Side-chain replacements in a minibinder against a RES family NAD+ phosphorylase

The target is a RES family NAD+ phosphorylase from Chitinibacteraceae, possibly one domain of the full protein. Its binding site consists largely of loops and short helical stretches.

Target sequence: MQVWRLARAAYATDLSGYGAALFGGRWNHRDVPAVYTATSRALAVLEVLAHLPEPGLMPDDYQLISIDLPDDPALFHTLAPPTGWDAVPAGDTSRDAGTGWLKQSGQLGLYLPSVIVPLDRNMLLNPAHPLLRDGTIQAVIEGPFDFDGRVLNLLA

Starting binder sequence: MLSKEKRKELDELIQKMLDFFVKHGVPYDPSSNDFEELAASLSPEEYEEALKYMKAAMEILAGA

This is the structural model for those sequences.
Amino acid sequence: MQVWRLARAAYATDLSGYGAALFGGRWNHRDVPAVYTATSRALAVLEVLAHLPEPGLMPDDYQLISIDLPDDPALFHTLAPPTGWDAVPAGDTSRDAGTGWLKQSGQLGLYLPSVIVPLDRNMLLNPAHPLLRDGTIQAVIEGPFDFDGRVLNLLA
Amino acid sequence: MLSKEKRKELDELIQKMLDFFVKHGVPYDPSSNDFEELAASLSPEEYEEALKYMKAAMEILAGA
Repeated sequence: MQVWRLARAAYATDLSGYGAALFGGRWNHRDVPAVYTATSRALAVLEVLAHLPEPGLMPDDYQLISIDLPDDPALFHTLAPPTGWDAVPAGDTSRDAGTGWLKQSGQLGLYLPSVIVPLDRNMLLNPAHPLLRDGTIQAVIEGPFDFDGRVLNLLA
Repeated sequence: MLSKEKRKELDELIQKMLDFFVKHGVPYDPSSNDFEELAASLSPEEYEEALKYMKAAMEILAGA
């Protein structure tokens, strides 16, 4: 199966999760490595667009990244979303849930709801999992990604 | 788990990174401080400087 990221060129293939560990994210506390992915290219793009600045300040070095994962269902879990998971800004209920899974499950991927498209799923990858730690799973650059000008006009 | 010394070093480096963002007009918001969100409004030259802080911080975490 495949998951996707939209990431800037400097760390496009980085799967260490240390970037998310610096500040924490919606589903991980600070100091806990995590890799944020989406289950479709369109969702990966929307997740980034939701946090971009004004169109005149848009970065131009985005890369679309695919990650091939094993099909073994034992490697994955689907989170039952806790109350308040969709808070803006993110709260501790989602951070606690994701961090708990990252530290305790021994699994590779956690299916998560998207705040942007709630019935679609993101996937949190655990960089401490053996398959990520030993480099068996690698990020592949599908290519540079340029946002469509019509999409950028909607943000203006 | 970071040693007390590495924790202090990391926290000081993160603070320098946040100060760099404020210096360049990126408002500090502790509830949504994602490096990607903060760095998205930087010029290419400012971004390269911010990356130095990011990479140094990641090295501390990787060495833990």

The binder has 64 residues in three helices. Initially, helix 1 lies against target Phe23 and Arg30, helix 2 against Tyr11, His51 and Pro53, and helix 3 along Arg8, Ala10, Tyr18 and Leu22. All structures and binding effects here are computational predictions, not experimental measurements. Each variant is compared with the parent sequence, the best design up to that point.

1. S32G/P44G appears detrimental to predicted binding. Binder Gly32, in a loop, only grazes target Pro89 and Arg95, and position 44 in helix 3 makes no lasting contact in either form. Elsewhere, binder Glu36 loses target Tyr11 and binder Ile14 loses target Phe23, although other contacts form. Added backbone flexibility may be responsible. The parent is retained.

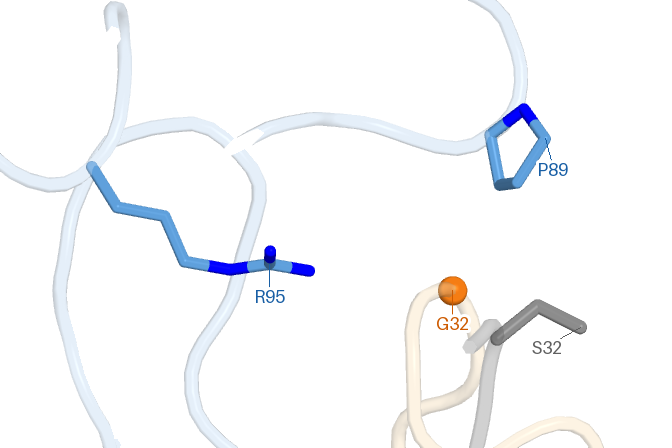
S32G near target Pro89 and Arg95, with the old side chain gray, the new one orange and target residues blue. Each close-up shows one of several predicted models, with close polar atoms joined by dashes; only those that persist from model to model count as bonds in the text.

2. One would expect the P30K/S41H/Y47L variant to bind more tightly than the parent. In helix 3, Tyr47 touched only target Arg8, whereas Leu47 also reaches Ala10 and Tyr11, suggesting a better nonpolar fit. Binder His41 keeps serine's contact with target Pro53, binder Lys30 stays off the interface, and binder Glu36 gains a salt bridge to target Arg5. The individual contributions are unresolved, and all three replacements carry forward.

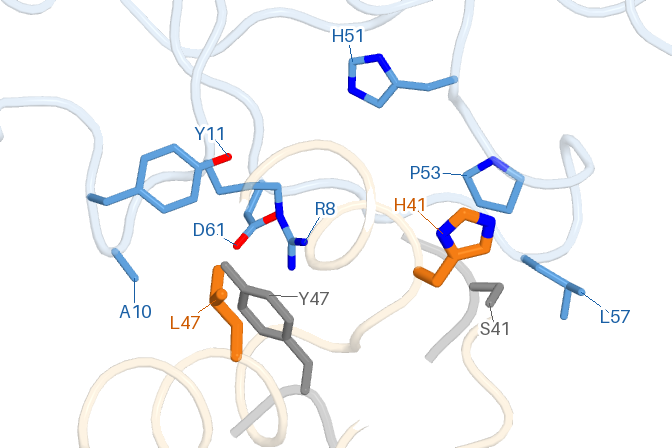
Y47L and S41H with target Arg8, Ala10, Tyr11 and Pro53.

3. It is through D34P that the binder is next modified, and its predicted affinity rises. Early in helix 2, Asp34 only brushed target Phe23 and Gly24; Pro34 rests against Phe23. Binder Ser32 now hydrogen-bonds to target Arg26, including backbone to backbone. Proline suits both an aromatic neighbor and the start of a helix, and may steady the preceding loop. This variant becomes the parent.

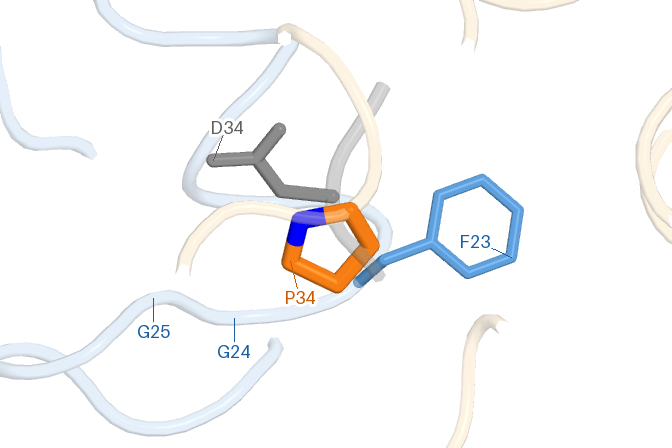
D34P beside target Phe23, Gly24 and Gly25.

4. Y28F appears inconsequential for computed binding. The binder's loop residue Tyr28 only skims target Phe23, and Phe28 similarly skims Phe23 and Arg30. The hydroxyl seems to matter little at this peripheral position, and the parent stands.

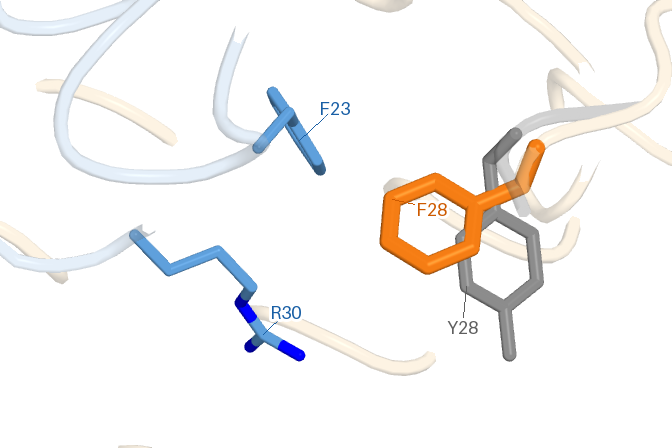
Y28F near target Phe23 and Arg30.

5. The L42G/L47W/M54N variant would be expected to bind far more weakly. In the parent, the backbone of loop residue Leu42 hydrogen-bonds to target Arg8, while Leu47 covers target Arg8, Ala10 and Tyr11, and Met54 meets target Tyr18 and Leu22. The variant cannot be placed reliably, so its contacts are unknown. Loop flexibility, excess bulk or lost hydrophobic surface could each contribute. The replacements are discarded.

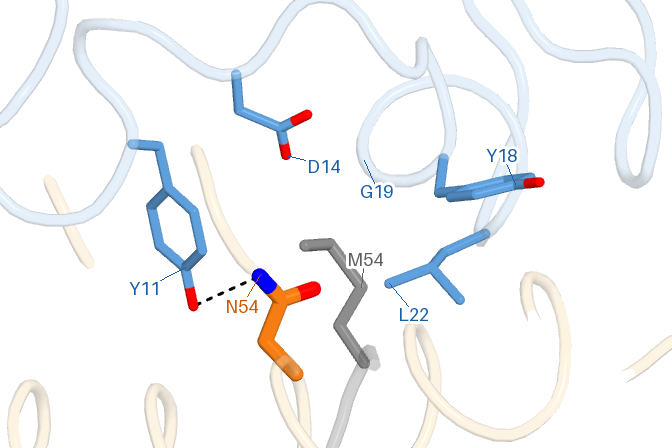
M54N with target Tyr11, Tyr18 and Leu22.

6. With S32M/E36V, modelled affinity falls steeply. Binder Met32 gives up serine's hydrogen bonds to target Arg26 and the Ala90 backbone, merely grazing Arg95. Binder Val36 touches target Tyr11 but cannot reproduce glutamate's hydrogen bond to it or the salt bridge to Arg5. Both polar attachments disappear together, so neither can be blamed alone. The parent is kept.

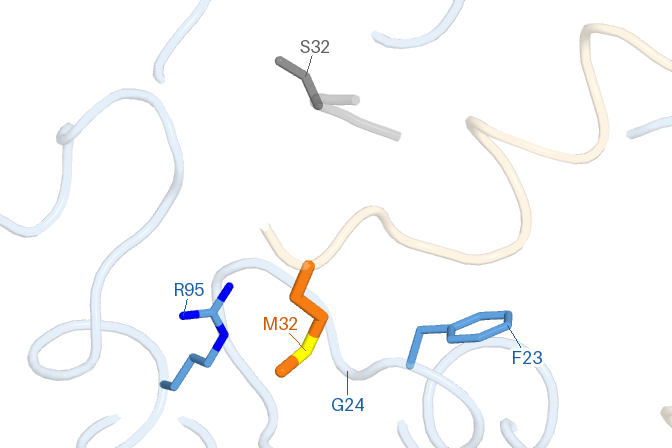
S32M near target Phe23, Gly24 and Arg95, with the old binder superimposed on the new pose.

7. F21Y/L42E/L51Y appears severely detrimental to predicted binding. Previously, Phe21 in helix 1 met target Phe23, binder Leu42 bonded to target Arg8, and Leu51 in helix 3 lay on target Ala10 and Tyr11. No dependable complex emerges for the variant. Each replacement adds polarity at a hydrophobic position, which may disturb the fold or the interface, and none is adopted.

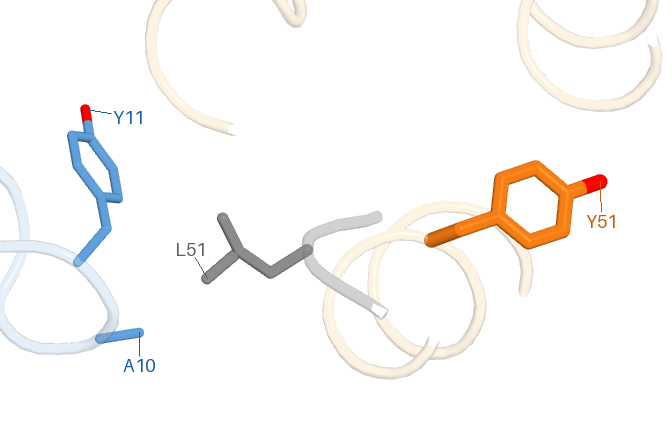
L51Y beside target Ala10 and Tyr11, with the variant superimposed on the earlier design's pose.

8. One would expect P34S/E48L/L51I to bind more weakly than the parent. In helix 3, Ile51 preserves the contacts with target Ala10 and Tyr11, and position 48 remains marginal. Binder Ser34, however, only brushes target Phe23, and binder Ser32 releases target Arg26. This mirrors variant 3 and points, without proof, to the loss of proline. The parent remains.

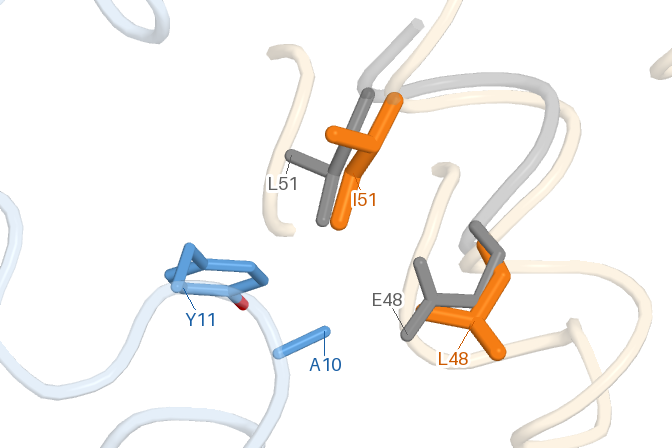
L51I and E48L beside target Ala10 and Tyr11.

9. S32A/E36Q/H41Q is introduced, and predicted affinity falls. Binder Ala32 keeps the backbone bond to target Arg26 but lacks serine's other hydrogen bonds, and binder Gln41 still meets target Pro53. Neutral Gln36 loses glutamate's links to target Arg5 and Tyr11, suggesting, as in variant 6, that the carboxylate matters. The variant is set aside.

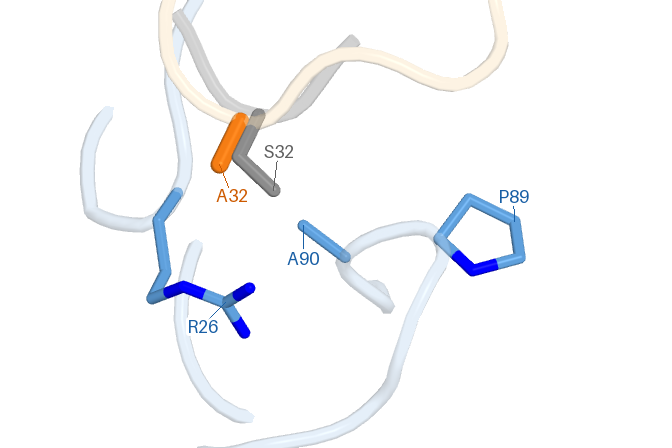
S32A with target Arg26, Pro89 and Ala90.

10. Y28V/S43K appears to hinder binding in the model. Binder Val28 loses tyrosine's faint contact with target Phe23, while loop residue Lys43, like serine, only grazes target Arg8, now with a like charge. Binder Ser32 and Pro34 disengage from target Arg26 and Phe23, respectively. The small local changes do not clearly explain this, and the parent stands.

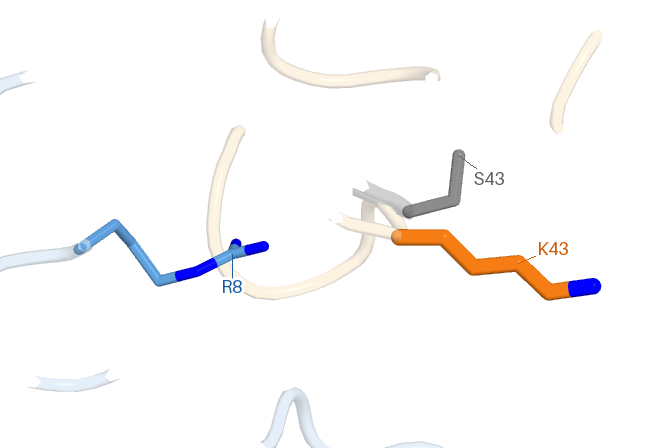
S43K beside target Arg8.

11. The L18V/L42F variant is expected to bind much more weakly. In helix 1, the shorter Val18 scarcely reaches target Phe23, on which leucine rested. Binder Phe42 retains the backbone bond to target Arg8, so that bond alone does not ensure a good outcome. The Ser32 and Pro34 contacts of the binder are again disrupted, and both replacements are dropped.

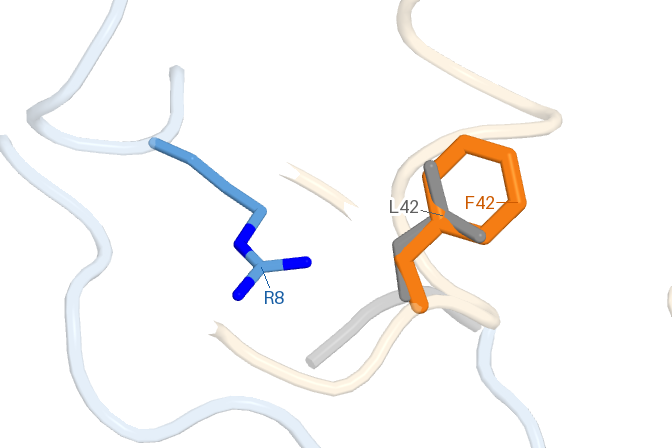
L42F beside target Arg8.

12. It is through H41W that the binder is altered, and its computed affinity falls. At the end of helix 2, tryptophan keeps histidine's contact with target Pro53 and adds Leu57. Yet binder Ser32 loses target Arg26, and binder Pro34 leaves target Phe23. The larger ring may shift the binder at the expense of these more distant contacts. Histidine is retained.

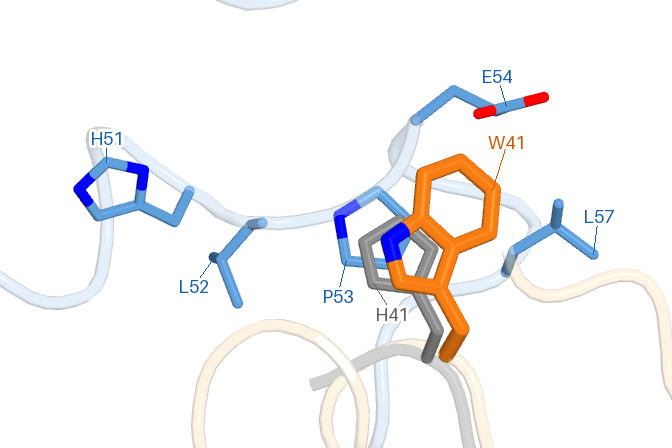
H41W with target His51, Pro53 and Leu57.

13. F21T/L42R/L51A appears strongly detrimental to modelled binding, and no trustworthy pose is obtained. Threonine and alanine shrink the side chains that met target Phe23 and Ala10/Tyr11, respectively, while binder Arg42 would bring positive charge near target Arg8. Every variant replacing Leu42 fares far worse, though always alongside other changes. The parent is unchanged.

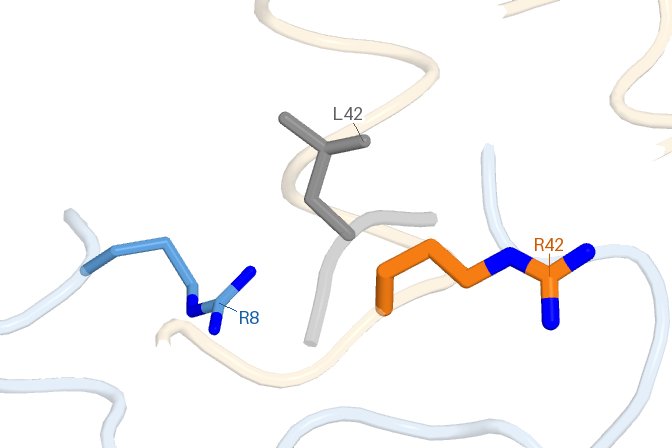
L42R beside target Arg8.

14. One would expect L10H/K55F to bind more tightly than the parent. Neither original residue made a persistent contact. His10 in helix 1 only brushes target Arg30, but Phe55 in helix 3 lies against target Asp14 and Tyr18, and binder Glu59 gains a hydrogen bond to that tyrosine. Aromatic packing is the likelier explanation, although it is not isolated. Both replacements carry forward.

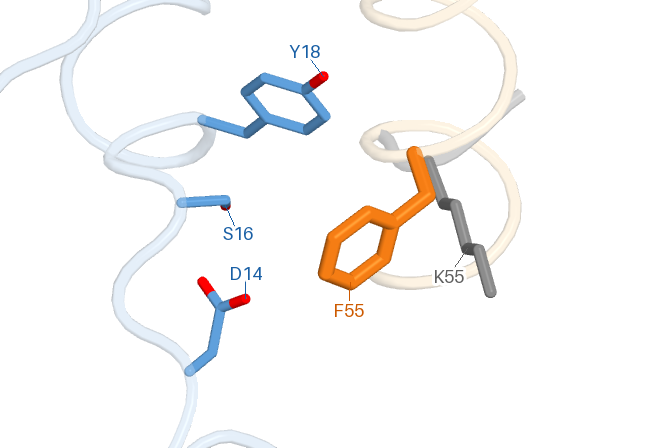
K55F with target Asp14, Ser16 and Tyr18.

15. Under Q15E/S32G, predicted affinity holds steady. Position 15 in helix 1 stays away from the target. Binder Gly32 loses serine's additional bonds to target Arg26 and Ala90 but preserves the backbone pairing with Arg26. The hydroxyl therefore seems dispensable here, implying that the setback in variant 1 reflects P44G or the earlier sequence context. The parent is kept.

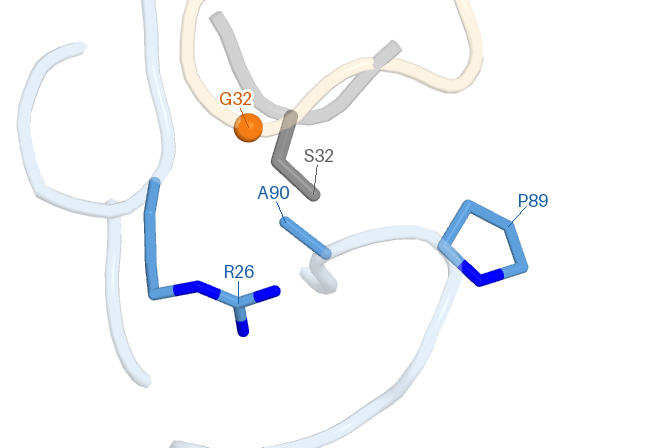
S32G with target Arg26, Pro89 and Ala90.

16. F35L/M58E appears highly detrimental to predicted binding. In helix 2, Leu35 keeps target Gly19 but trades Tyr11 for Phe23. In helix 3, Met58 spanned target Tyr18, Ala21 and Leu22, whereas Glu58 touches only Tyr18, and the hydrogen bond from binder Glu59 disappears. A carboxylate probably suits this nonpolar patch poorly, though F35L may share the cost. Neither is adopted.

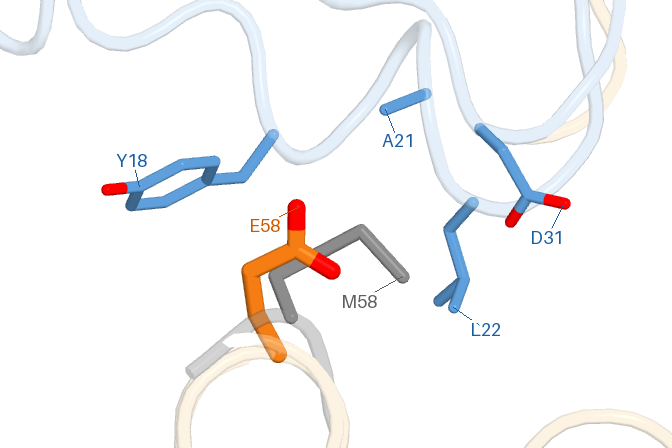
M58E with target Tyr18, Ala21 and Leu22.

17. The E37R variant would be expected to bind far more weakly. Glu37 in helix 2 lies against target His51, and with arginine no reliable complex is predicted. This lone replacement suggests that a longer, positively charged side chain is poorly accommodated, although the parent's contacts do not reveal why. Glutamate is retained.

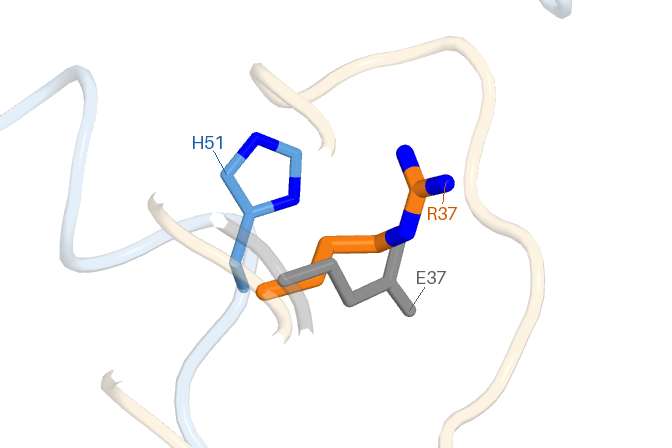
E37R beside target His51, with the variant superimposed on the earlier design's pose.

The best design overall is variant 14, which combines L10H/P30K/D34P/S41H/Y47L/K55F. It is predicted to bind far better than the starting binder, with a confidently modelled interface.

Final binder sequence: MLSKEKRKEHDELIQKMLDFFVKHGVPYDKSSNPFEELAAHLSPEELEEALKYMFAAMEILAGA

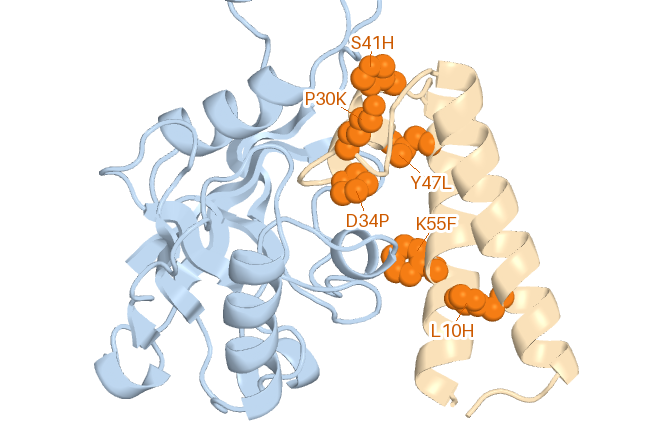
The final complex, with the target pale blue, the binder pale orange and side chains differing from the start as orange spheres.

The predictions favor hydrophobic coverage of three target patches. Phe23 is met by binder Ile14, Met17, Leu18, Phe21 and Pro34, the proline being supported by a single replacement. The Ala10/Tyr11 patch takes leucines at binder positions 47 and 51, with Phe35 also on the tyrosine. The Tyr18/Leu22 patch takes binder Met54 and Met58, with Phe55 extending the cover over the tyrosine.

Around these patches, the models favor a small residue at binder position 32 whose backbone pairs with target Arg26, glutamate at 36 for target Arg5 and Tyr11, and glutamate at 37 beside target His51. They also favor histidine at 41 against target Pro53, and leucine at 42 with its backbone bonded to target Arg8. Arginine at 37 and tryptophan at 41 are each disfavored on their own. Combined replacements argue, less decisively, against replacing Leu42, neutralizing Glu36, or making the hydrophobic contact residues smaller or more polar.